# Shaping a minibinder for a Paenibacillus IrrE-like protein

The target, an IrrE N-terminal-like domain-containing protein from Paenibacillus: MDIKRRTRNLYTKYGTSCPFQLAKMFHITVLILDLPGGIKGYCQRVFRRKFIVINRNAPEDEQRFICAHELGHTLLHRGMNHYFITRETYFAVGRYENQANEFAVKLLTCAEPMEHGEPLEWYLRRCGIPPEMDKFYF

The starting binder, 86 residues long: DAKEIIKEIGKAMLKEVFKDAGLEDAADRVLDIIFKVSSGSTNFTELFEYFQKAVEKFDNKFDKYYEEKDDSDNPEEIFAAFAKEQ

Structure prediction before any mutation:
């Protein structure tokens, strides 16, 4: 699966890398709600409607990353009738989580390239990407 | 209370499902059916994961019910009938 190409194609086709705007274009309802501190977000289908739920207690930049991560699940893992929770998971679920993390990082870096000489850490920060996600940039 | 928090999350999602149809009472009924299955857990995370699996199972039952209906029926009426039968 070529996640870099798919995120670039989304950006080119829809003219945005904003996961909230993309979710709206794909008819995915985003809810920002209080969740227990260990749950950052999840996606779920309820009666043929797709939802992304984001923890209100997360900082705004993290909320955007969580939205991009969950959007990745909805677009890359179609045909799977189960939910995904952004938490610790087993290896098999870890593959899907890695794909969703890569999707989020690659989507959020579509609009603006790294500047010449810019440290990766600084670039990811201004793109709203948690520092522990740097391995998904490459 | 953990159960109450989880119910509010489910209600928010079901209200979005039903908002165009004006069937908020059906949303409450569906939540009551889903929560009749007790997990016995007091741990919020375990109860929440149990709840999400229960929603998935209920949603799959609805998909099967929906596919068995005549395509001339109003989807909102199909859903209301499904909820009443549960």

The site spans target strands carrying L33, Y42, Q44, R45, V46, R49 and F51, and loops carrying P36, I39, F47, R48 and the stretch around Y83. It mixes greasy side chains with positive charges, and the binder meets it mainly through helices 1 and 3.

Every structure and effect on binding here is a prediction model's plausible guess, and none has been measured. Each design is compared with the parent sequence, the best one up to that point.

## E16→W

What happens when a helix 1 glutamate becomes tryptophan? Predicted affinity falls. The ring keeps contact with target T29 and F51 and reaches L31, but the backbone hydrogen bond to target R49 disappears. Helix 3 also loses contacts, suggesting that the bulk disturbs the wider fit.

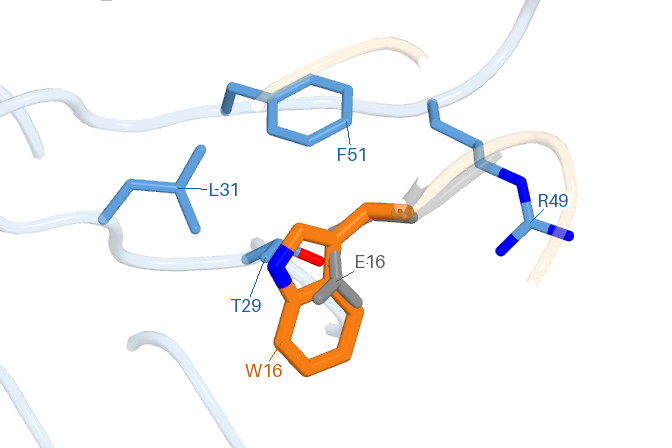
E16→W beside target T29, L31, R49 and F51, with the old side chain gray, the new one orange and the target residues blue. Only one of the repeated predictions is pictured each time, with dashes for its possible hydrogen bonds; only those that persist from model to model count as bonds in the text.

## V30→P + F79→Y

How does a proline in helix 2 fare alongside a tyrosine in helix 4? The pair is predicted to be tolerated, without gain. Position 30 largely lets go of target F47, while binder Y79 stays against it and adds a hydrogen bond to its backbone. Loss and gain may cancel.

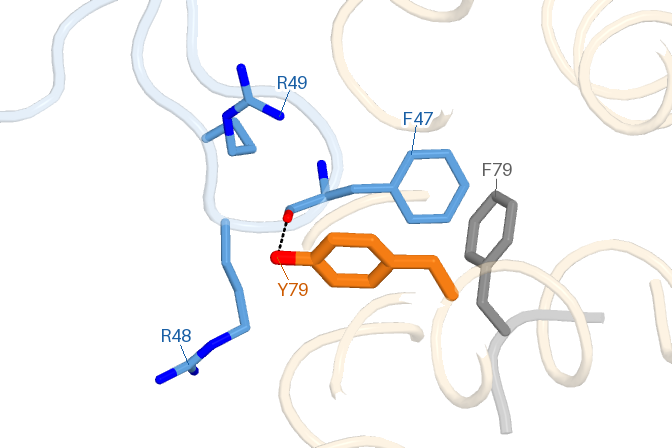
F79→Y beside target F47, R48 and R49.

## E16→L + V17→N + F79→H

What if position 16 turns greasy while 17 and 79 turn more polar? This design comes out behind in the prediction. Binder L16 loses target T29, N17 keeps target F47 but gives up V46, R49 and F51, and binder H79 only grazes F47. Thinner hydrophobic cover is a likely cause, though no single change can be blamed.

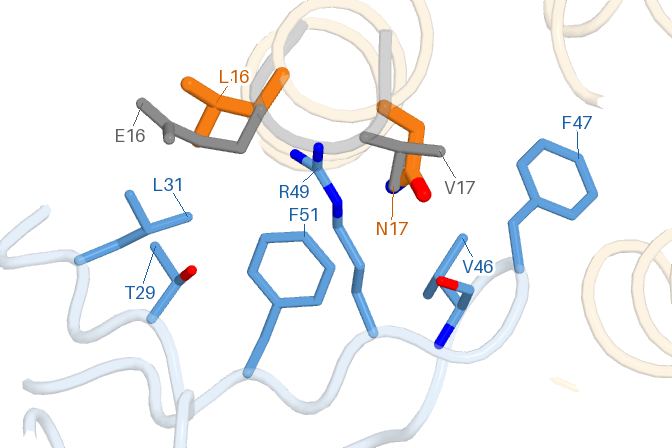
E16→L and V17→N beside target T29, V46, F47, R49 and F51.

## Q52→E

Does a negative charge at this helix 3 position matter? Predicted affinity hardly moves. The glutamine lies against target Y42, Y83 and I85 and makes a backbone hydrogen bond to Q44, whereas glutamate merely brushes Q44 and H82. The binder shifts, and fresh contacts from its M13, F48 and V55 may compensate.

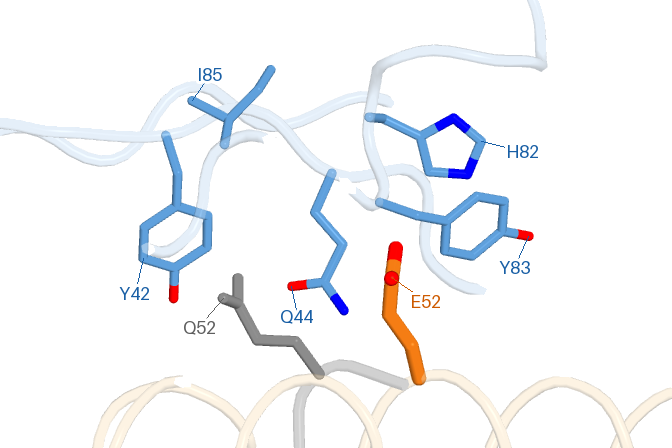
Q52→E with target Y42, Q44, H82, Y83 and I85.

## M13→W + V17→E

What do a large ring and an acid bring to helix 1? They are expected to reduce affinity. Binder W13 reaches beyond target F51 to Y42, Q44 and V46, but E17 retains only target R49. Placing a charge where valine meets hydrophobic side chains plausibly costs more than the ring recovers.

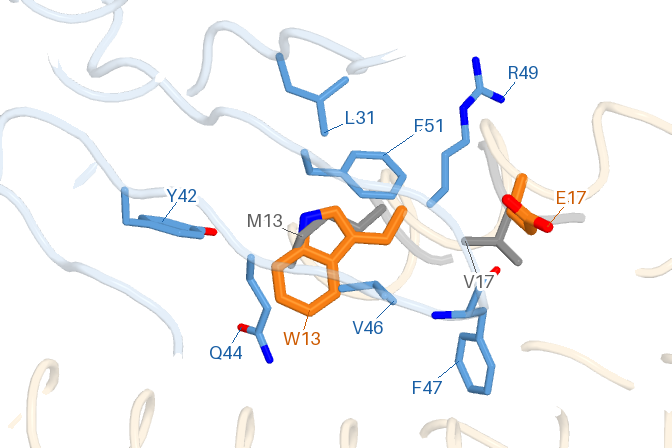
M13→W and V17→E with target Y42, Q44, V46, F47, R49 and F51.

## F58→Q + N60→K + F62→Y

How does helix 3 respond to a new amide, a lysine and a hydroxyl? The combination is predicted to be severely damaging. In the parent sequence, F58 and F62 both rest on target F47, while N60 scarcely reaches the target. The new design cannot be placed reliably, so disruption of that aromatic cluster is only an inference.

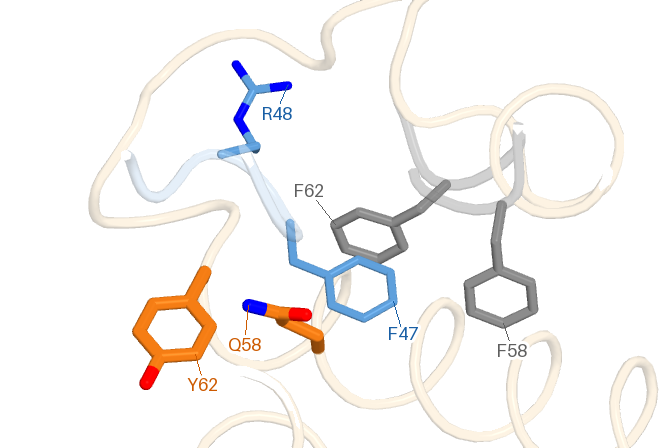
F62→Y and F58→Q, laid onto the parent's pose, beside target F47 and R48.

## E16→D + E56→I + F58→I

What comes of a shorter acid in helix 1 and two isoleucines in helix 3? The prediction is essentially level. Binder D16 hydrogen-bonds to target T29 and forms a salt bridge with R49. Meanwhile, I56 loses the hydrogen bond to the backbone of target H82, and I58 hardly meets target F47, perhaps offsetting those gains.

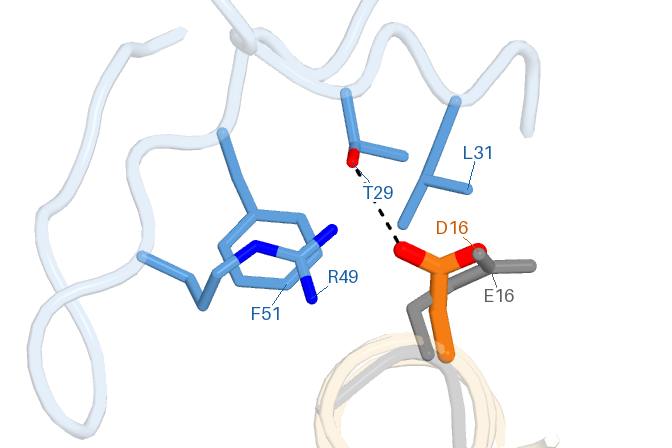
E16→D beside target T29, R49 and F51.

## D59→N

What if an aspartate in helix 3 becomes its neutral amide? Predicted affinity rises, and this design becomes the parent sequence. The salt bridge to target R45 goes, but asparagine hydrogen-bonds to the backbone of R45 as well as that of F47. An amide can both donate and accept hydrogen bonds, which probably suits this stretch of backbone better than a carboxylate does.

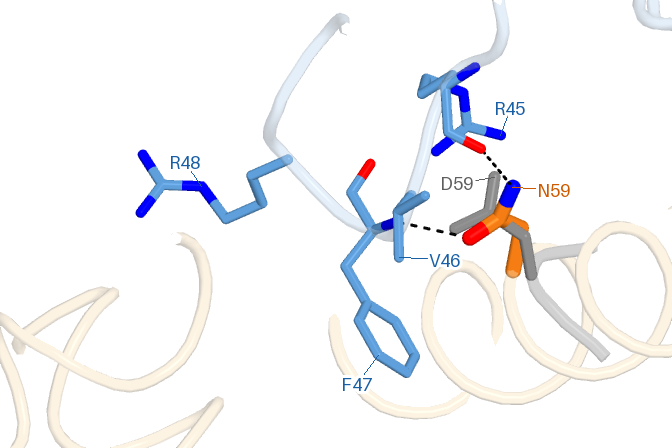
D59→N beside target R45, V46, F47 and R48.

## E56→Q + D63→E

Suppose one helix 3 acid is neutralized and another lengthened: what follows? The result is computed to be unfavorable. Position 56 loses its already faint contact with target N81 and H82, and position 63 moves its salt bridge from target R45 to R48. Binder F62 and F82 also lose contacts, so the longer acid may fit less well, although it is not tested alone.

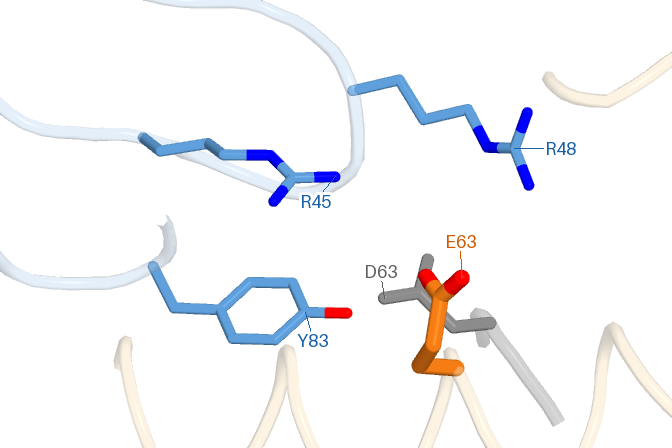
D63→E with target R45, R48 and Y83.

## E49→S + F58→V

What is the effect of shrinking two helix 3 side chains? Expected affinity stays about the same. Binder E49 has only a glancing contact with target Y83 to lose, and V58 still touches target F47, now joined by binder V30. A smaller hydrophobic residue seems sufficient at 58.

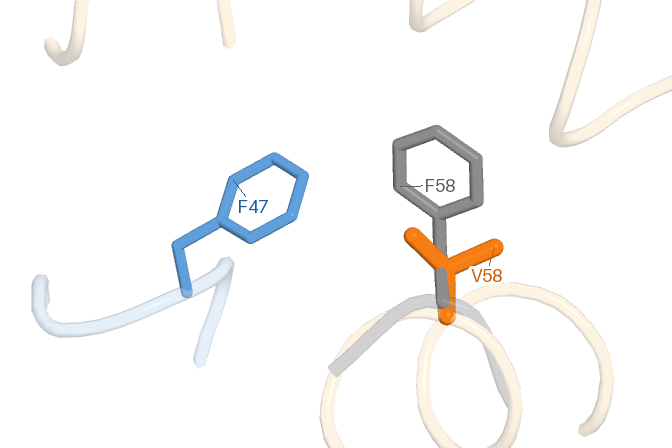
F58→V beside target F47.

## Q52→R + V55→I + Y66→L

How do arginine, isoleucine and leucine fare together along helix 3? They come out ahead in the prediction, and all three enter the parent sequence. Position 52 trades contact with target Q44 and Y83 for Y42, an aromatic ring of the kind arginine often favors. Binder I55 keeps valine's contacts with target Q44 and V46, and position 66 has no lasting contact either way.

Elsewhere, binder E56 gains a hydrogen bond to target Q44, and binder E76 a salt bridge to target R48. The credit cannot be divided among the changes.

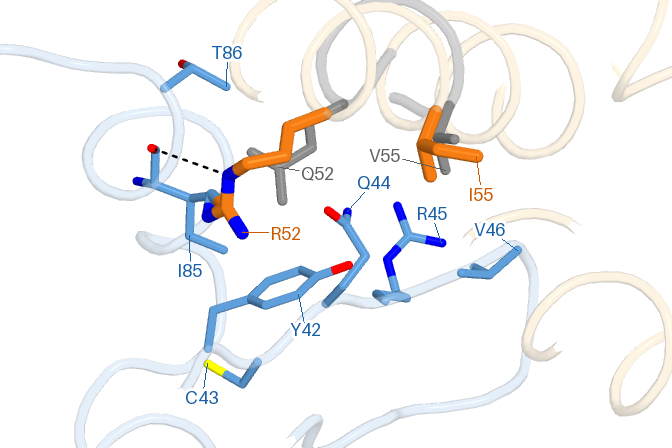
Q52→R and V55→I with target Y42, Q44 and V46.

## D71→E

Does lengthening an acid in a binder loop register? The computed effect is negligible. Neither side chain holds a steady contact with the target, and the charge is conserved.

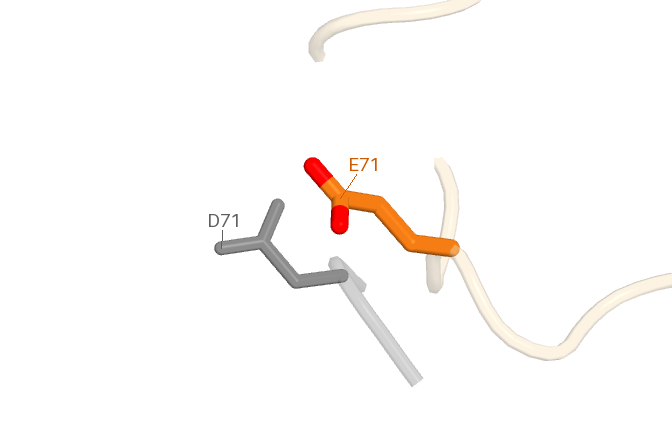
D71→E, with the old binder laid onto the new pose and no target residue near enough to draw.

## V17→A + R52→Q + F82→G

What if helices 1 and 4 are trimmed while 52 returns to glutamine? Predicted affinity drops. Binder A17 and G82 both lose touch with target F47, although Q52 keeps target Y42 and adds Y83. The polar links from binder E56 and E76 vanish too. Any of these losses could matter, and glycine may also loosen its helix.

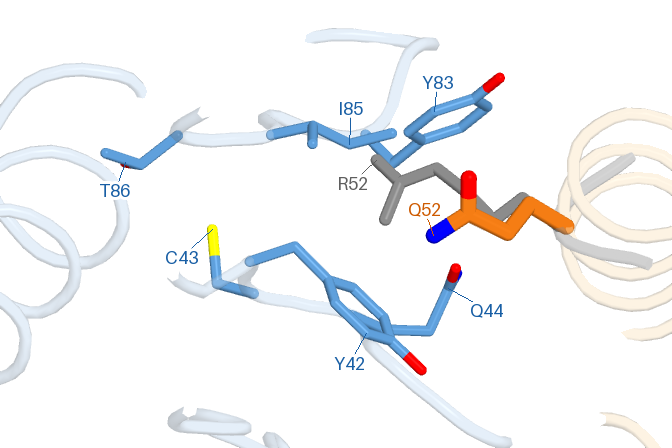
R52→Q with target Y42, Q44 and Y83.

## F44→L + T45→N

How do leucine and asparagine serve early in helix 3? They are predicted to be tolerated, and the parent sequence stays as it is. Leucine sits against target P36 as phenylalanine does, while binder position 45 remains out of steady contact. That proline apparently does not require an aromatic partner.

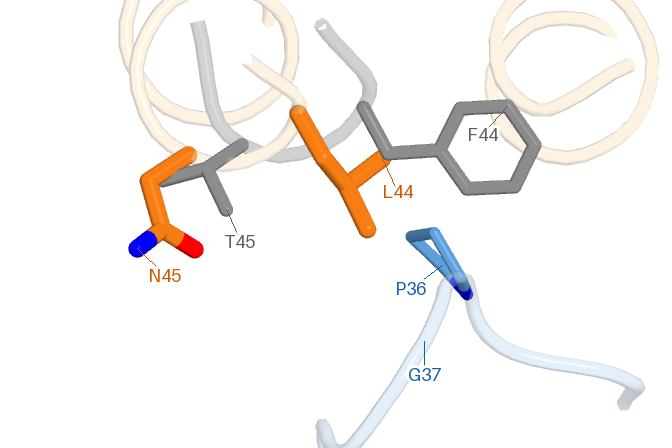
F44→L and T45→N beside target P36 and G37.

## F44→L + F48→S

And if the same leucine comes with a serine one turn along? Predicted affinity falls sharply. Binder L44 still meets target P36, but position 48 abandons target I39 and Y42 for F84. Since F44→L is tolerated in the preceding design, F48→S is the likelier cause: a small polar side chain can hardly cover that hydrophobic patch.

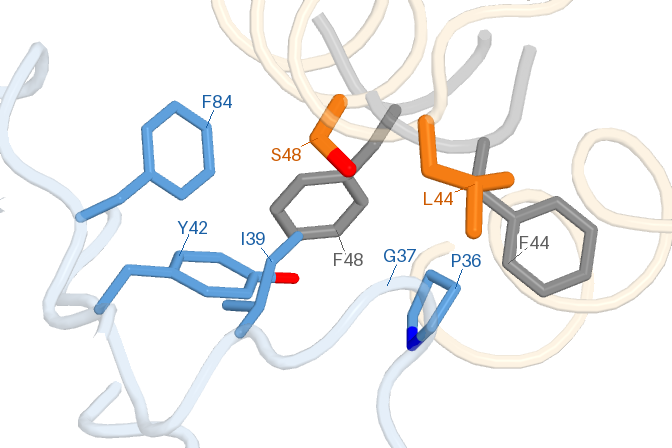
F48→S and F44→L with target P36, I39, Y42 and F84.

## I9→L + D63→E

What do conservative swaps in helices 1 and 3 accomplish? This pair is expected to reduce affinity. Binder L9 keeps target Y42 but exchanges L33 and L35 for V53, and E63 loses the salt bridge to target R45. Both designs containing D63→E come out behind in the prediction, hinting that the acid's length matters.

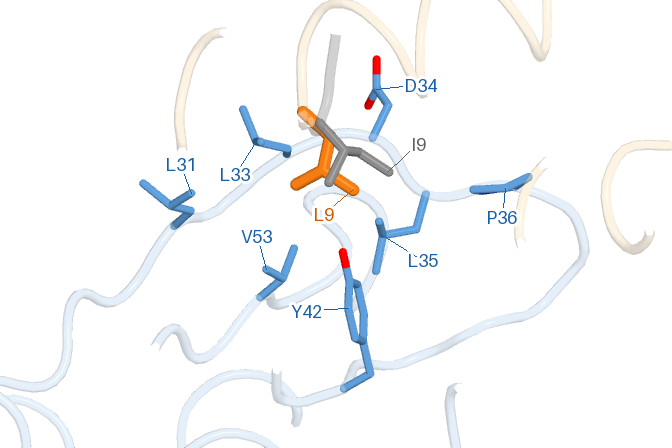
I9→L with target L33, L35, Y42 and V53.

## A2→D

What does an acid near the start of helix 1 do? It is computed to be unfavorable. Neither residue makes a steady contact with the target, so local contacts do not explain the result. The distant polar links from binder E56 and E76 disappear, for no evident reason.

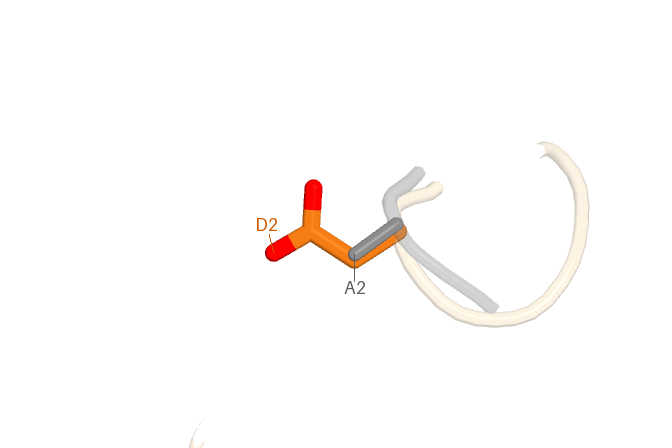
A2→D, with no target residue near enough to draw.

## I9→V + V17→A

What happens when two hydrophobic residues in helix 1 get smaller? The pair is expected to enhance affinity, and both changes are kept. Binder V9 holds target L33 and Y42 but releases L35, while A17 retains only target V46. In exchange, binder I5, I6 and F79 reach target L35, P36 and R48, respectively. Smaller side chains may let the binder settle differently, but the credit belongs to the pair, since V17→A also appears in a design that falls behind.

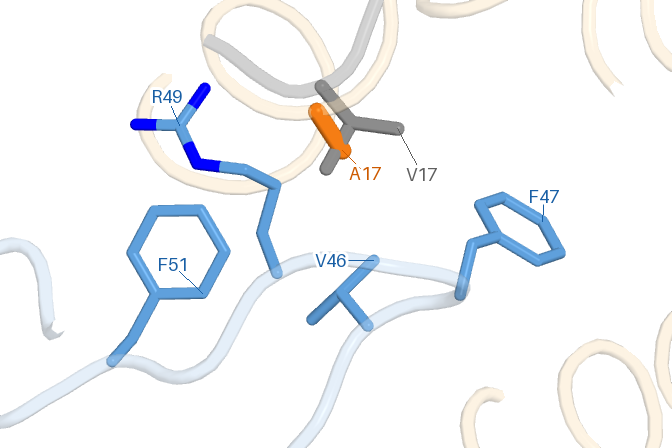
V17→A beside target V46, F47, R49 and F51.

## The resulting design

The best design carries I9→V + V17→A + Q52→R + V55→I + D59→N + Y66→L. It comes out far ahead of the start in the prediction, with a confidently modelled interface.

Its sequence: DAKEIIKEVGKAMLKEAFKDAGLEDAADRVLDIIFKVSSGSTNFTELFEYFRKAIEKFNNKFDKYLEEKDDSDNPEEIFAAFAKEQ

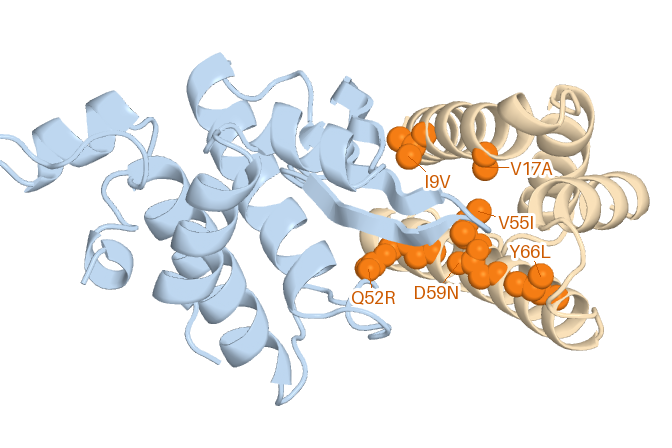
The whole final complex, with the target pale blue, the binder pale orange and side chains that differ from the start as orange spheres.

## What this target wants from a binder

The predictions favor a hydrophobic cradle for target F47, supplied here by binder F18, F58, F62, F79 and F82, with valine tolerated at 58 and tyrosine at 79. They also favor a large hydrophobic residue at binder position 48, against target I39 and Y42, and phenylalanine or leucine at 44, against target P36.

The clearest polar preference is asparagine at binder position 59, bonding to the target backbone. Evidence from combined changes supports aspartate at 63 for target R45, and arginine at 52 with isoleucine at 55 for target Y42 and Q44. On helix 1, the predictions favor valine at 9 paired with alanine at 17, alongside methionine at 13 and an acid at 16.

They argue against tryptophan at binder position 16 and aspartate at 2. Less directly, they warn against polar residues at 17 or 48, glutamate at 63, and making several positions around target F47 smaller or more polar at once.